# Antibody Fv Design Against an Ester Cyclase

The target is an ester cyclase from unclassified Sorangiineae; the sequence shown may be one domain of it.

Target sequence: MTTQAFTVENFAQFWAKPDASLVAHAVTEDVVGHWPGTEEPARGVVAYAARIAQVLALVPDLSLEVLEHAIHHDLLFIRWMARGTGAKGPFTLNGIDRIRLRDGRVAENVIVFDTLRFREVVGAPVPYAGQLRPEPPQATLATSSV

Starting design, an antibody Fv with heavy chain HC and light chain LC, each numbered sequentially: VH: DVQLQESGPGLVKPSQSLSLTCSVTGYSDDSGYISNWIRQFPGNKLEWMGYIQYKDNTYYNPSLKNRVSITRDTSKNQFFLKLNSVTAEDTARYYCTRRDRGISYWGQGTLVTVSA VL: DIVMTQSQKFMSTSVGDRVSITCKASQNIIADVAWYQQKPGQSPKLLIYSASRRYTGVPDRFTGSGSGTDFTLTINNMKSEDLADYFCQQNLLPPLTFGAGTKLELK

Modelled complex:
Amino acid sequence: MTTQAFTVENFAQFWAKPDASLVAHAVTEDVVGHWPGTEEPARGVVAYAARIAQVLALVPDLSLEVLEHAIHHDLLFIRWMARGTGAKGPFTLNGIDRIRLRDGRVAENVIVFDTLRFREVVGAPVPYAGQLRPEPPQATLATSSV
Amino acid sequence: DVQLQESGPGLVKPSQSLSLTCSVTGYSDDSGYISNWIRQFPGNKLEWMGYIQYKDNTYYNPSLKNRVSITRDTSKNQFFLKLNSVTAEDTARYYCTRRDRGISYWGQGTLVTVSA
Amino acid sequence: DIVMTQSQKFMSTSVGDRVSITCKASQNIIADVAWYQQKPGQSPKLLIYSASRRYTGVPDRFTGSGSGTDFTLTINNMKSEDLADYFCQQNLLPPLTFGAGTKLELK
């Protein structure tokens, strides 16, 4: 097992051709990942890798391009642009990772992007945005998987 | 387009080291690829041995108990397997592979027999 | 280690049949499974990646399905050239692991 300090260059190279099996090298055993749209963070290597695998299962050709970054002590802030193919064709999506490093590995990552936009591009049904009227909570609603 | 070819000795004596080369053609840039060694035993069982990625980051199957090393030479578009202290149980067909976002490319495999 | 179980080692089939080969992971692997076909004397060839994505040039009679722990490779309208060994492999966590394989045979 070979270990190198995690940098913005490592982030860029991983996300140019992402693969969940590479995550274990880059993270601490107790890593915590905070994905938007979820109440509970992913804790530990297995859960963290699984969250990345979930995103890649939805968008198998996903890549992220680093647009800019900043470093402050053990924090790495990365603004990126995602590219992929969703239900309506090719898309882009901007986002930010705030990474805290420990011993050269990702110990915590706070991930921010527009979850509504993401759901639209991967093909989840848009809820009735104009349904602010009191409609009965019927057993039948138009729904889709996550 | 992408082709991988294993080469190396087909016969190795017990307690010696097995050394194999994977030559890659048809695609010159190996940055971002995951380069693997996989072996297939008599009886068809497949075992992943390890990988190497950019900047020579490696990960090895713990079942090989530190007997394995994987290295590369990017100038020749090659990567290498070394397996130490071989026994007859290491007799297998050895494959090199590369993976890119789920898609795997395989060499034809080379048979290595460990015999006195 | 993630164990990939193909419960049927052999399956008897006929040309024209619909054949389903199963693979069960010992833990949730999302969709990080690949399916390979291997004929005697040949290397494994990729059929399906990411559970359901067909590799280029693979006939559309091959389909992959499932997520989580239970995965299926289906061959519709089985042809004689489809007689082979079939393996699943997980790509979520090292060590990367394979199923033991399922051999399709003629009845």

All structures and binding outcomes described here are computed by a prediction model, and none has been measured.

## HC Y51W/R101I

This design changes HC Tyr51, in CDR-H2, to Trp and HC Arg101, in CDR-H3, to Ile. It ranks far worse than the baseline in silico, so the starting design remains the baseline. In that baseline, the HC Tyr51 side chain hydrogen-bonds to the backbone of target Ser21 and packs against target Leu22, while HC Arg101 lies against target Lys17 and Pro18. With both changes in place, the model no longer settles on a reliable placement for either residue. Ile cannot supply the charge or hydrogen bonding of Arg, which may contribute, but the pair does not show which change does the damage.

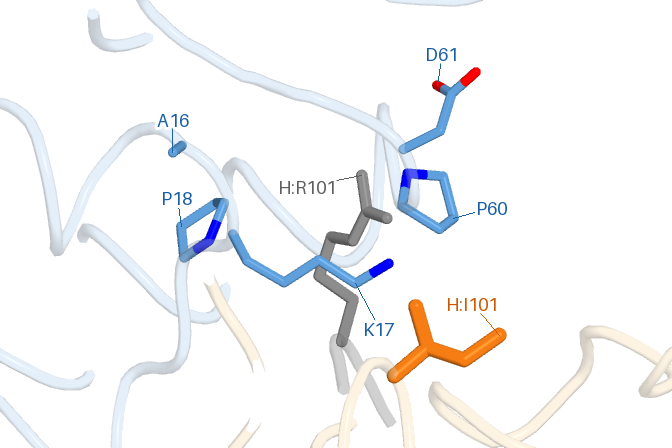
Close-up of HC R101I, with the old side chain in gray, the new one in orange and target residues Ala16, Lys17, Pro18, Pro60 and Asp61 in blue. In every panel, a dashed line is a polar contact in that particular model; the description keeps to bonds found in a majority of the models.

## HC Y54N/LC D32I

Here HC Tyr54, in CDR-H2, becomes Asn and LC Asp32, in CDR-L1, becomes Ile. Predicted affinity is essentially unchanged, and the baseline stays as it was. HC Tyr54 packs on target Gln13, and the smaller Asn makes only marginal contact there. On the light chain, Asp32 sits at the edge of target Ala20 and Ala53, whereas Ile32 packs properly on Ala53. Other contacts fade: HC Arg101 no longer packs on target Lys17 and Pro18, and LC Ile30 leaves target Ala53. A plausible reading is that the new greasy contact on Ala53 offsets some of these losses.

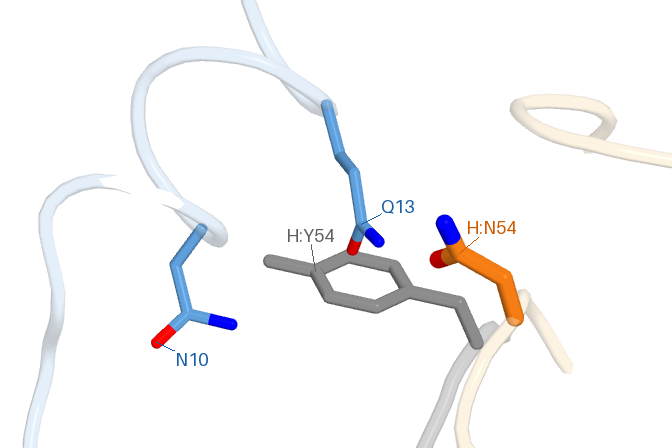
Close-up of HC Y54N, with target residues Asn10 and Gln13.

## LC L93I/P94Y

Two neighbors in CDR-L3 change together, LC Leu93 to Ile and LC Pro94 to Tyr. The design underperforms the baseline in silico by a clear margin and is not carried forward. LC Leu93 packs on target Val46, and Ile93 keeps that contact. LC Pro94 packs on target Ser21; Tyr94 does the same while adding a hydrogen bond to Ser21 and contact with target His25.

The local picture therefore looks richer, yet contacts disappear elsewhere. HC Tyr51 loses its hydrogen bond to the Ser21 backbone, HC Arg101 leaves target Pro18, and LC Ile30 leaves target Ala53. The larger Tyr may crowd the surface around Ser21 and disturb its neighbors, though the two changes cannot be separated.

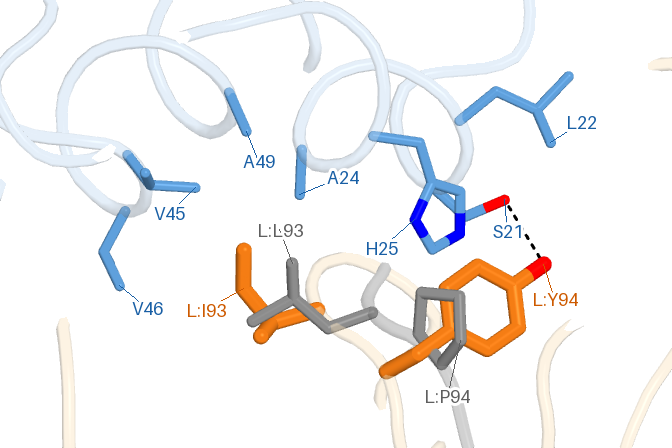
Close-up of LC L93I and P94Y, with target residues Ser21, Leu22, Ala24, His25, Val45, Val46 and Ala49.

## HC Y59V/R101I

In this design HC Tyr59, in CDR-H2, becomes Val and HC Arg101, in CDR-H3, again becomes Ile. The predicted effect is strongly negative, and the baseline is kept. HC Tyr59 has no steady contact with the target in the baseline, while HC Arg101 packs on target Lys17 and Pro18. Neither replacement receives a trustworthy position in the model. Since HC Arg101 is the one of the two already engaged with the target, losing its charged side chain is the likelier cause, but this pair does not prove it.

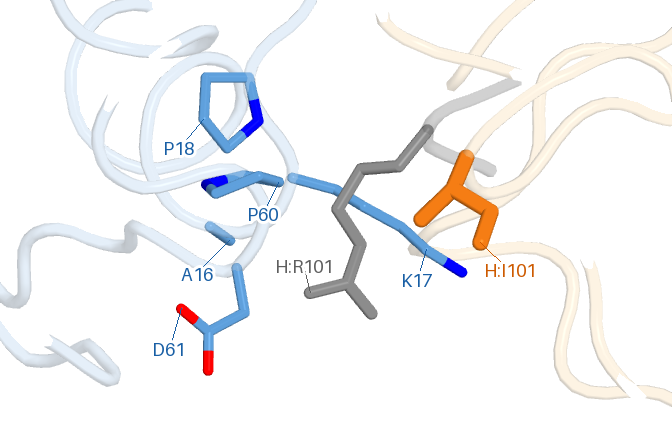
Close-up of HC R101I, with target residues Ala16, Lys17, Pro18, Pro60 and Asp61.

## HC G32R

A single change turns HC Gly32, in CDR-H1, into Arg. Predicted affinity falls sharply, and the baseline does not move. HC Gly32 only grazes target Lys17, and the Arg that replaces it has no dependable placement. The new side chain is both large and positively charged, and it would enter a spot beside a positively charged Lys. Repulsion, crowding or both could explain the result, which here belongs to this change alone.

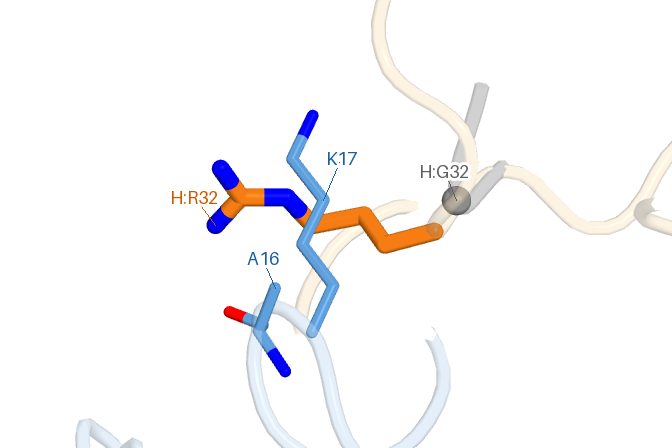
Close-up of HC G32R, the variant laid onto the earlier design's pose, with target residues Ala16 and Lys17.

## HC R99F

HC Arg99, in CDR-H3, is replaced by Phe, with nothing else altered. The design ranks far lower than the baseline in the predictions and is set aside. HC Arg99 forms a salt bridge with target Asp19 and a hydrogen bond to target Ser21. Phe has no charge and no hydrogen-bonding group in its side chain, so it can replace neither interaction, and the model gives it no firm position. Loss of the charge pairing with Asp19 is the natural inference.

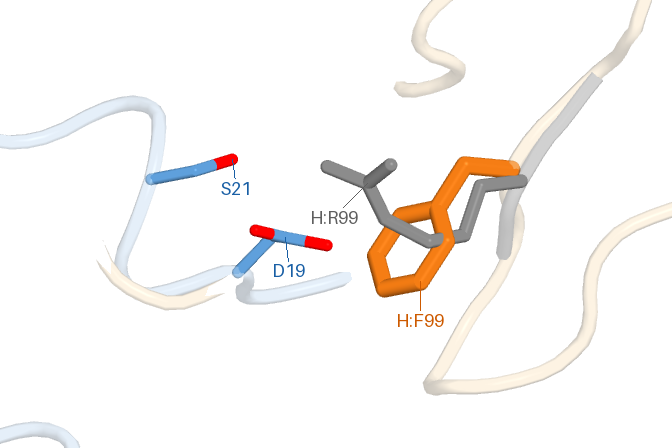
Close-up of HC R99F, the variant laid onto the earlier design's pose, with target residues Asp19 and Ser21.

## HC Y33F

This change removes only a hydroxyl group, converting HC Tyr33, in CDR-H1, to Phe. The design ranks level with the baseline in silico, and the baseline is retained. HC Tyr33 sits at the margin of target Lys17, and Phe33 sits there in much the same way. The hydroxyl apparently does little for predicted binding, which fits a residue at the edge of the interface.

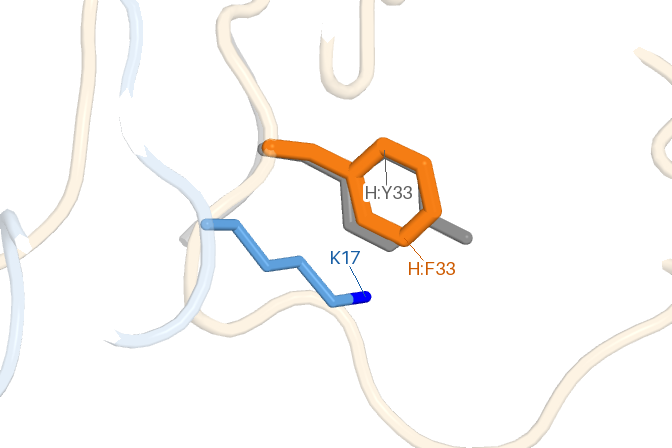
Close-up of HC Y33F, with target residue Lys17.

## LC V33L/L93V

LC Val33, in CDR-L1, becomes Leu, and LC Leu93, in CDR-L3, becomes Val. Predicted affinity rises by a large margin, and this design becomes the new baseline. LC residue 33 has no steady target contact before or after the change. LC Val93 still packs on target Val46, as Leu93 did.

The visible differences lie on the heavy chain. HC Tyr59 now packs on target Ala24, and HC Arg101 shifts from target Pro18 toward Asp61, with its side chain hydrogen-bonding to the backbone of Pro60. These gains suit an Arg, which can pair its charge with an Asp and also hydrogen-bond. How two light-chain changes bring them about is not evident from the contacts, and neither change can be credited alone.

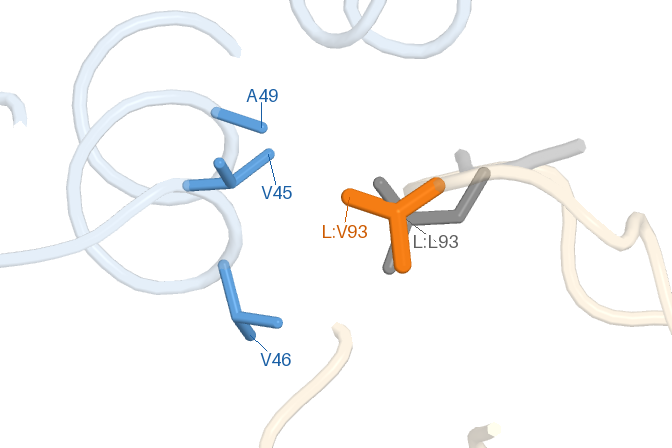
Close-up of LC L93V, with target residues Val45, Val46 and Ala49.

## HC Y51K/LC R53W

HC Tyr51, in CDR-H2, becomes Lys, and LC Arg53, in CDR-L2, becomes Trp. This design underperforms the new baseline heavily in silico and is dropped. HC Tyr51 hydrogen-bonds to the Ser21 backbone and packs on Leu22 of the target; LC Arg53 packs on target Pro60. Both replacements are left without a reliable pose. A charged Lys is poorly matched to greasy Leu22, which may be part of the problem, but the effect of the Trp is not isolated.

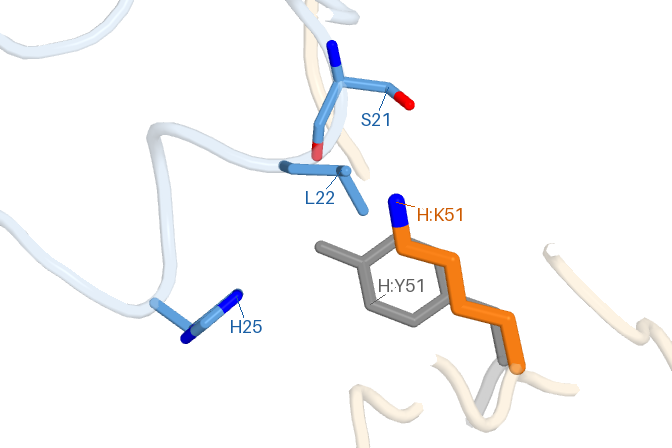
Close-up of HC Y51K, the variant laid onto the earlier design's pose, with target residues Ser21, Leu22 and His25.

## HC R101I/LC I30V

HC Arg101, in CDR-H3, is once more changed to Ile, this time alongside LC Ile30, in CDR-L1, to Val. The predicted effect is again strongly negative, leaving the baseline in place. In this baseline, HC Arg101 packs on target Lys17 and Asp61 and hydrogen-bonds to the backbone of target Pro60 and Leu62. Ile101 holds no steady target contact.

LC Val30, by contrast, keeps all the packing of Ile30 on target Ala50, Ala53 and Gln54. Further losses appear nearby: HC Asp100 gives up its salt bridge and packing with target Lys17, and LC Leu92 loses a backbone-to-backbone hydrogen bond with target Ser21. The contacts point to the missing polar, charged side chain at HC 101 as the more likely cause.

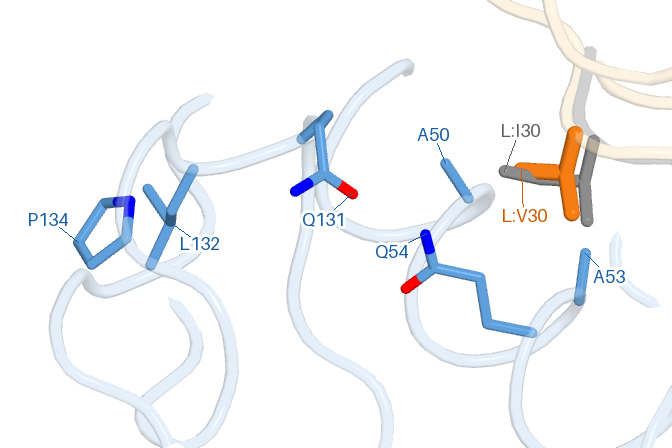
Close-up of LC I30V, with target residues Ala50, Ala53, Gln54, Gln131, Leu132 and Pro134.

## HC R99N/LC A31Y

HC Arg99, in CDR-H3, becomes Asn, and LC Ala31, in CDR-L1, becomes Tyr. The design ranks far worse than the baseline in silico and goes no further. HC Arg99 loses both its salt bridge with target Asp19 and its hydrogen bond to target Ser21, and Asn99 finds no steady contact in their place. LC Tyr31 does gain packing on target Ala57, where Ala31 had touched nothing firmly. Meanwhile HC Asp100 stops packing on target Lys17, LC Ile30 leaves Ala53, and LC Pro94 leaves Ala24. Asn is polar but uncharged and shorter than Arg, so the lost charge pairing probably matters, although LC A31Y may also contribute.

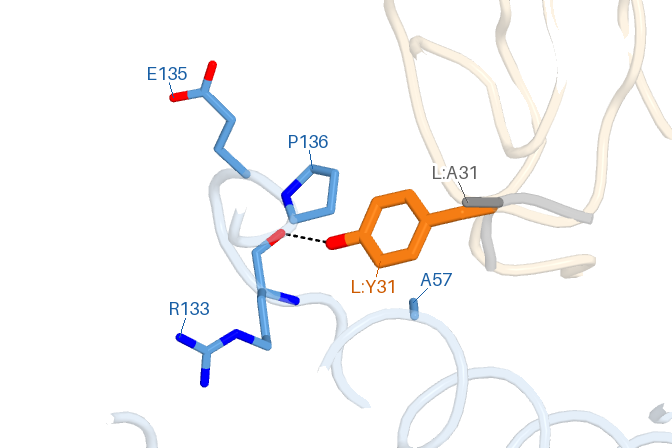
Close-up of LC A31Y, with target residues Ala57, Arg133, Glu135 and Pro136.

## LC N91L

One change is made in CDR-L3, LC Asn91 to Leu. It outperforms the baseline in silico by a clear margin and becomes the new baseline. Both Asn91 and Leu91 lie only at the fringe of target Asp19 and Ser21, and no other contact is seen to change. The gain belongs to this substitution, but the contacts do not explain it.

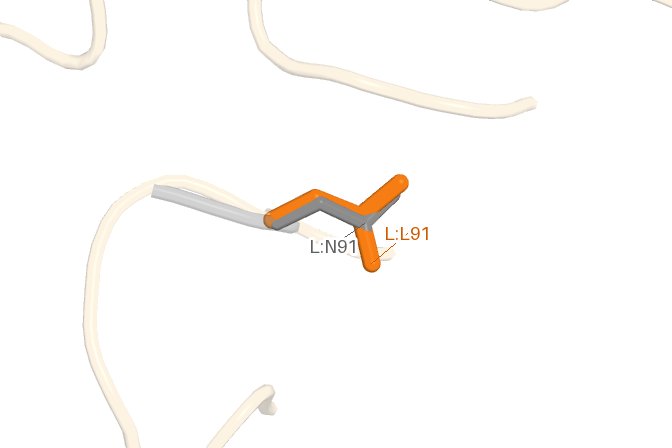
Close-up of LC N91L; no target residue is close enough to be drawn.

## HC Y54G/K55D

Two adjacent CDR-H2 residues change, HC Tyr54 to Gly and HC Lys55 to Asp. Predicted affinity stays about where it was, and the baseline is unchanged. HC Tyr54 packs on target Gln13, a contact that Gly54, having no side chain to speak of, cannot keep. HC Lys55 makes only slight contact with Gln13, whereas Asp55 packs against it. On the light chain, the Ser52 side chain and the Gly66 backbone each gain a hydrogen bond to target Arg133. These exchanges may roughly cancel.

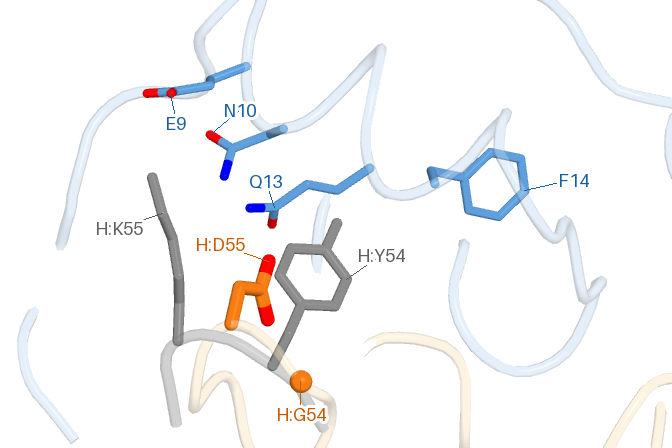
Close-up of HC Y54G and K55D, with target residues Glu9, Asn10, Gln13 and Phe14.

## HC Y59L/LC D32T

HC Tyr59, in CDR-H2, becomes Leu, and LC Asp32, in CDR-L1, becomes Thr. The pair ranks better than the baseline in the predictions and is carried forward as the new one. HC Tyr59 packs on target Ala24 and His25, and Leu59 holds both contacts. LC Asp32 lies at the edge of target Ala20 and Ala53, while Thr32 grazes only Ala53. Removing a charge beside these alanines could help, as could an aliphatic residue against Ala24, but the contacts hardly change and the two effects are not separated.

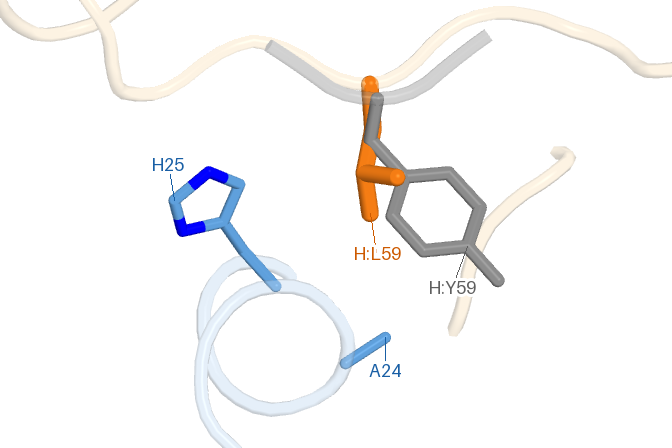
Close-up of HC Y59L, with target residues Ala24 and His25.

## HC Y51T/Y54H

Both changes fall in CDR-H2, HC Tyr51 to Thr and HC Tyr54 to His. The design ranks about equal to the baseline in silico and does not replace it. HC Tyr51 gives up its hydrogen bond to the Ser21 backbone and its packing on Ser21 and Leu22 of the target; Thr51 merely skims Leu22. HC His54 still packs on target Gln13. HC Leu59 picks up contact with Leu22, while LC Pro94 lets go of Ser21. The new packing by Leu59 may partly make up for the smaller Thr.

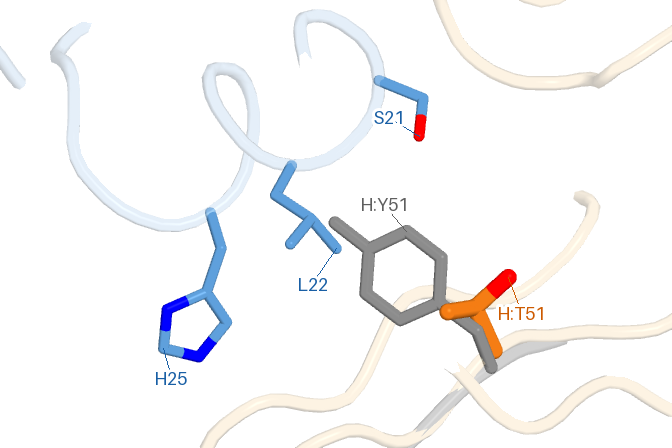
Close-up of HC Y51T, with target residues Ser21, Leu22 and His25.

## Final design

The best-ranked design combines HC Y59L with LC D32T, V33L, N91L and L93V. It ranks far better than the starting design in silico, with a confidently predicted interface.

Final design: VH: DVQLQESGPGLVKPSQSLSLTCSVTGYSDDSGYISNWIRQFPGNKLEWMGYIQYKDNTLYNPSLKNRVSITRDTSKNQFFLKLNSVTAEDTARYYCTRRDRGISYWGQGTLVTVSA VL: DIVMTQSQKFMSTSVGDRVSITCKASQNIIATLAWYQQKPGQSPKLLIYSASRRYTGVPDRFTGSGSGTDFTLTINNMKSEDLADYFCQQLLVPPLTFGAGTKLELK

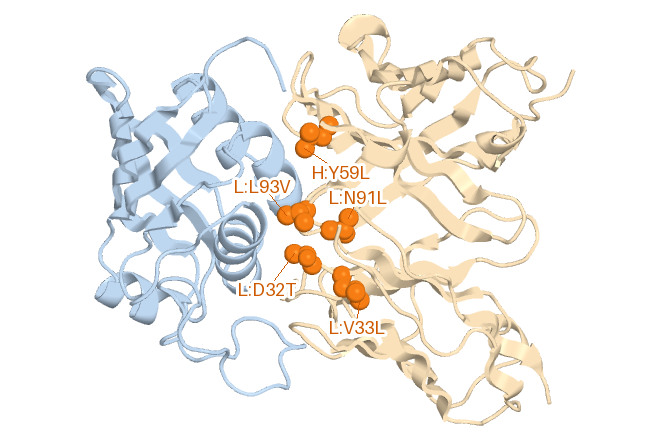
The whole final complex, with the target in pale blue, the binder in pale orange and the side chains that differ from the start as orange spheres.

## What this target wants from a binder

The predictions favor a positively charged anchor in CDR-H3. HC Arg99 pairs with target Asp19 and Ser21, and Phe alone is enough to cause a large predicted loss; Asn fares as badly, though alongside another change. HC Arg101 also looks worth keeping for its reach to target Pro60, Asp61 and Leu62. Ile there accompanies a large predicted loss every time, always with a partner change. Between these arginines, HC Asp100 suits target Lys17, although it is never varied.

Around Lys17, the predictions disfavor a bulky positive residue at HC 32, while HC 33 accepts Tyr or Phe.

In CDR-H2, HC 59 can be Leu against target Ala24 and His25. HC 54 tolerates Asn, Gly or His, each tested within a pair. HC Tyr51 makes good contacts with target Ser21 and Leu22, but Thr in its place, paired with Y54H, costs little, so its hydrogen bond does not appear indispensable. Trp and Lys there appear only in pairs that fall sharply.

The light chain calls for compact, greasy side chains against the target's alanines and valines. LC Ile30 covers Ala50 and Ala53, and Val preserves those contacts. LC Val93 packs on Val46 and belongs to a strongly improved pair. LC Leu91 is favored on its own evidence, for reasons the contacts leave open. Replacing LC Pro94 with a larger Tyr looks unwise, with the caveat that it was tested only together with L93I.

Above all, the predictions favor protecting the charged CDR-H3 contacts first and refining the light-chain packing around them. A new local contact is no guarantee of a better predicted design.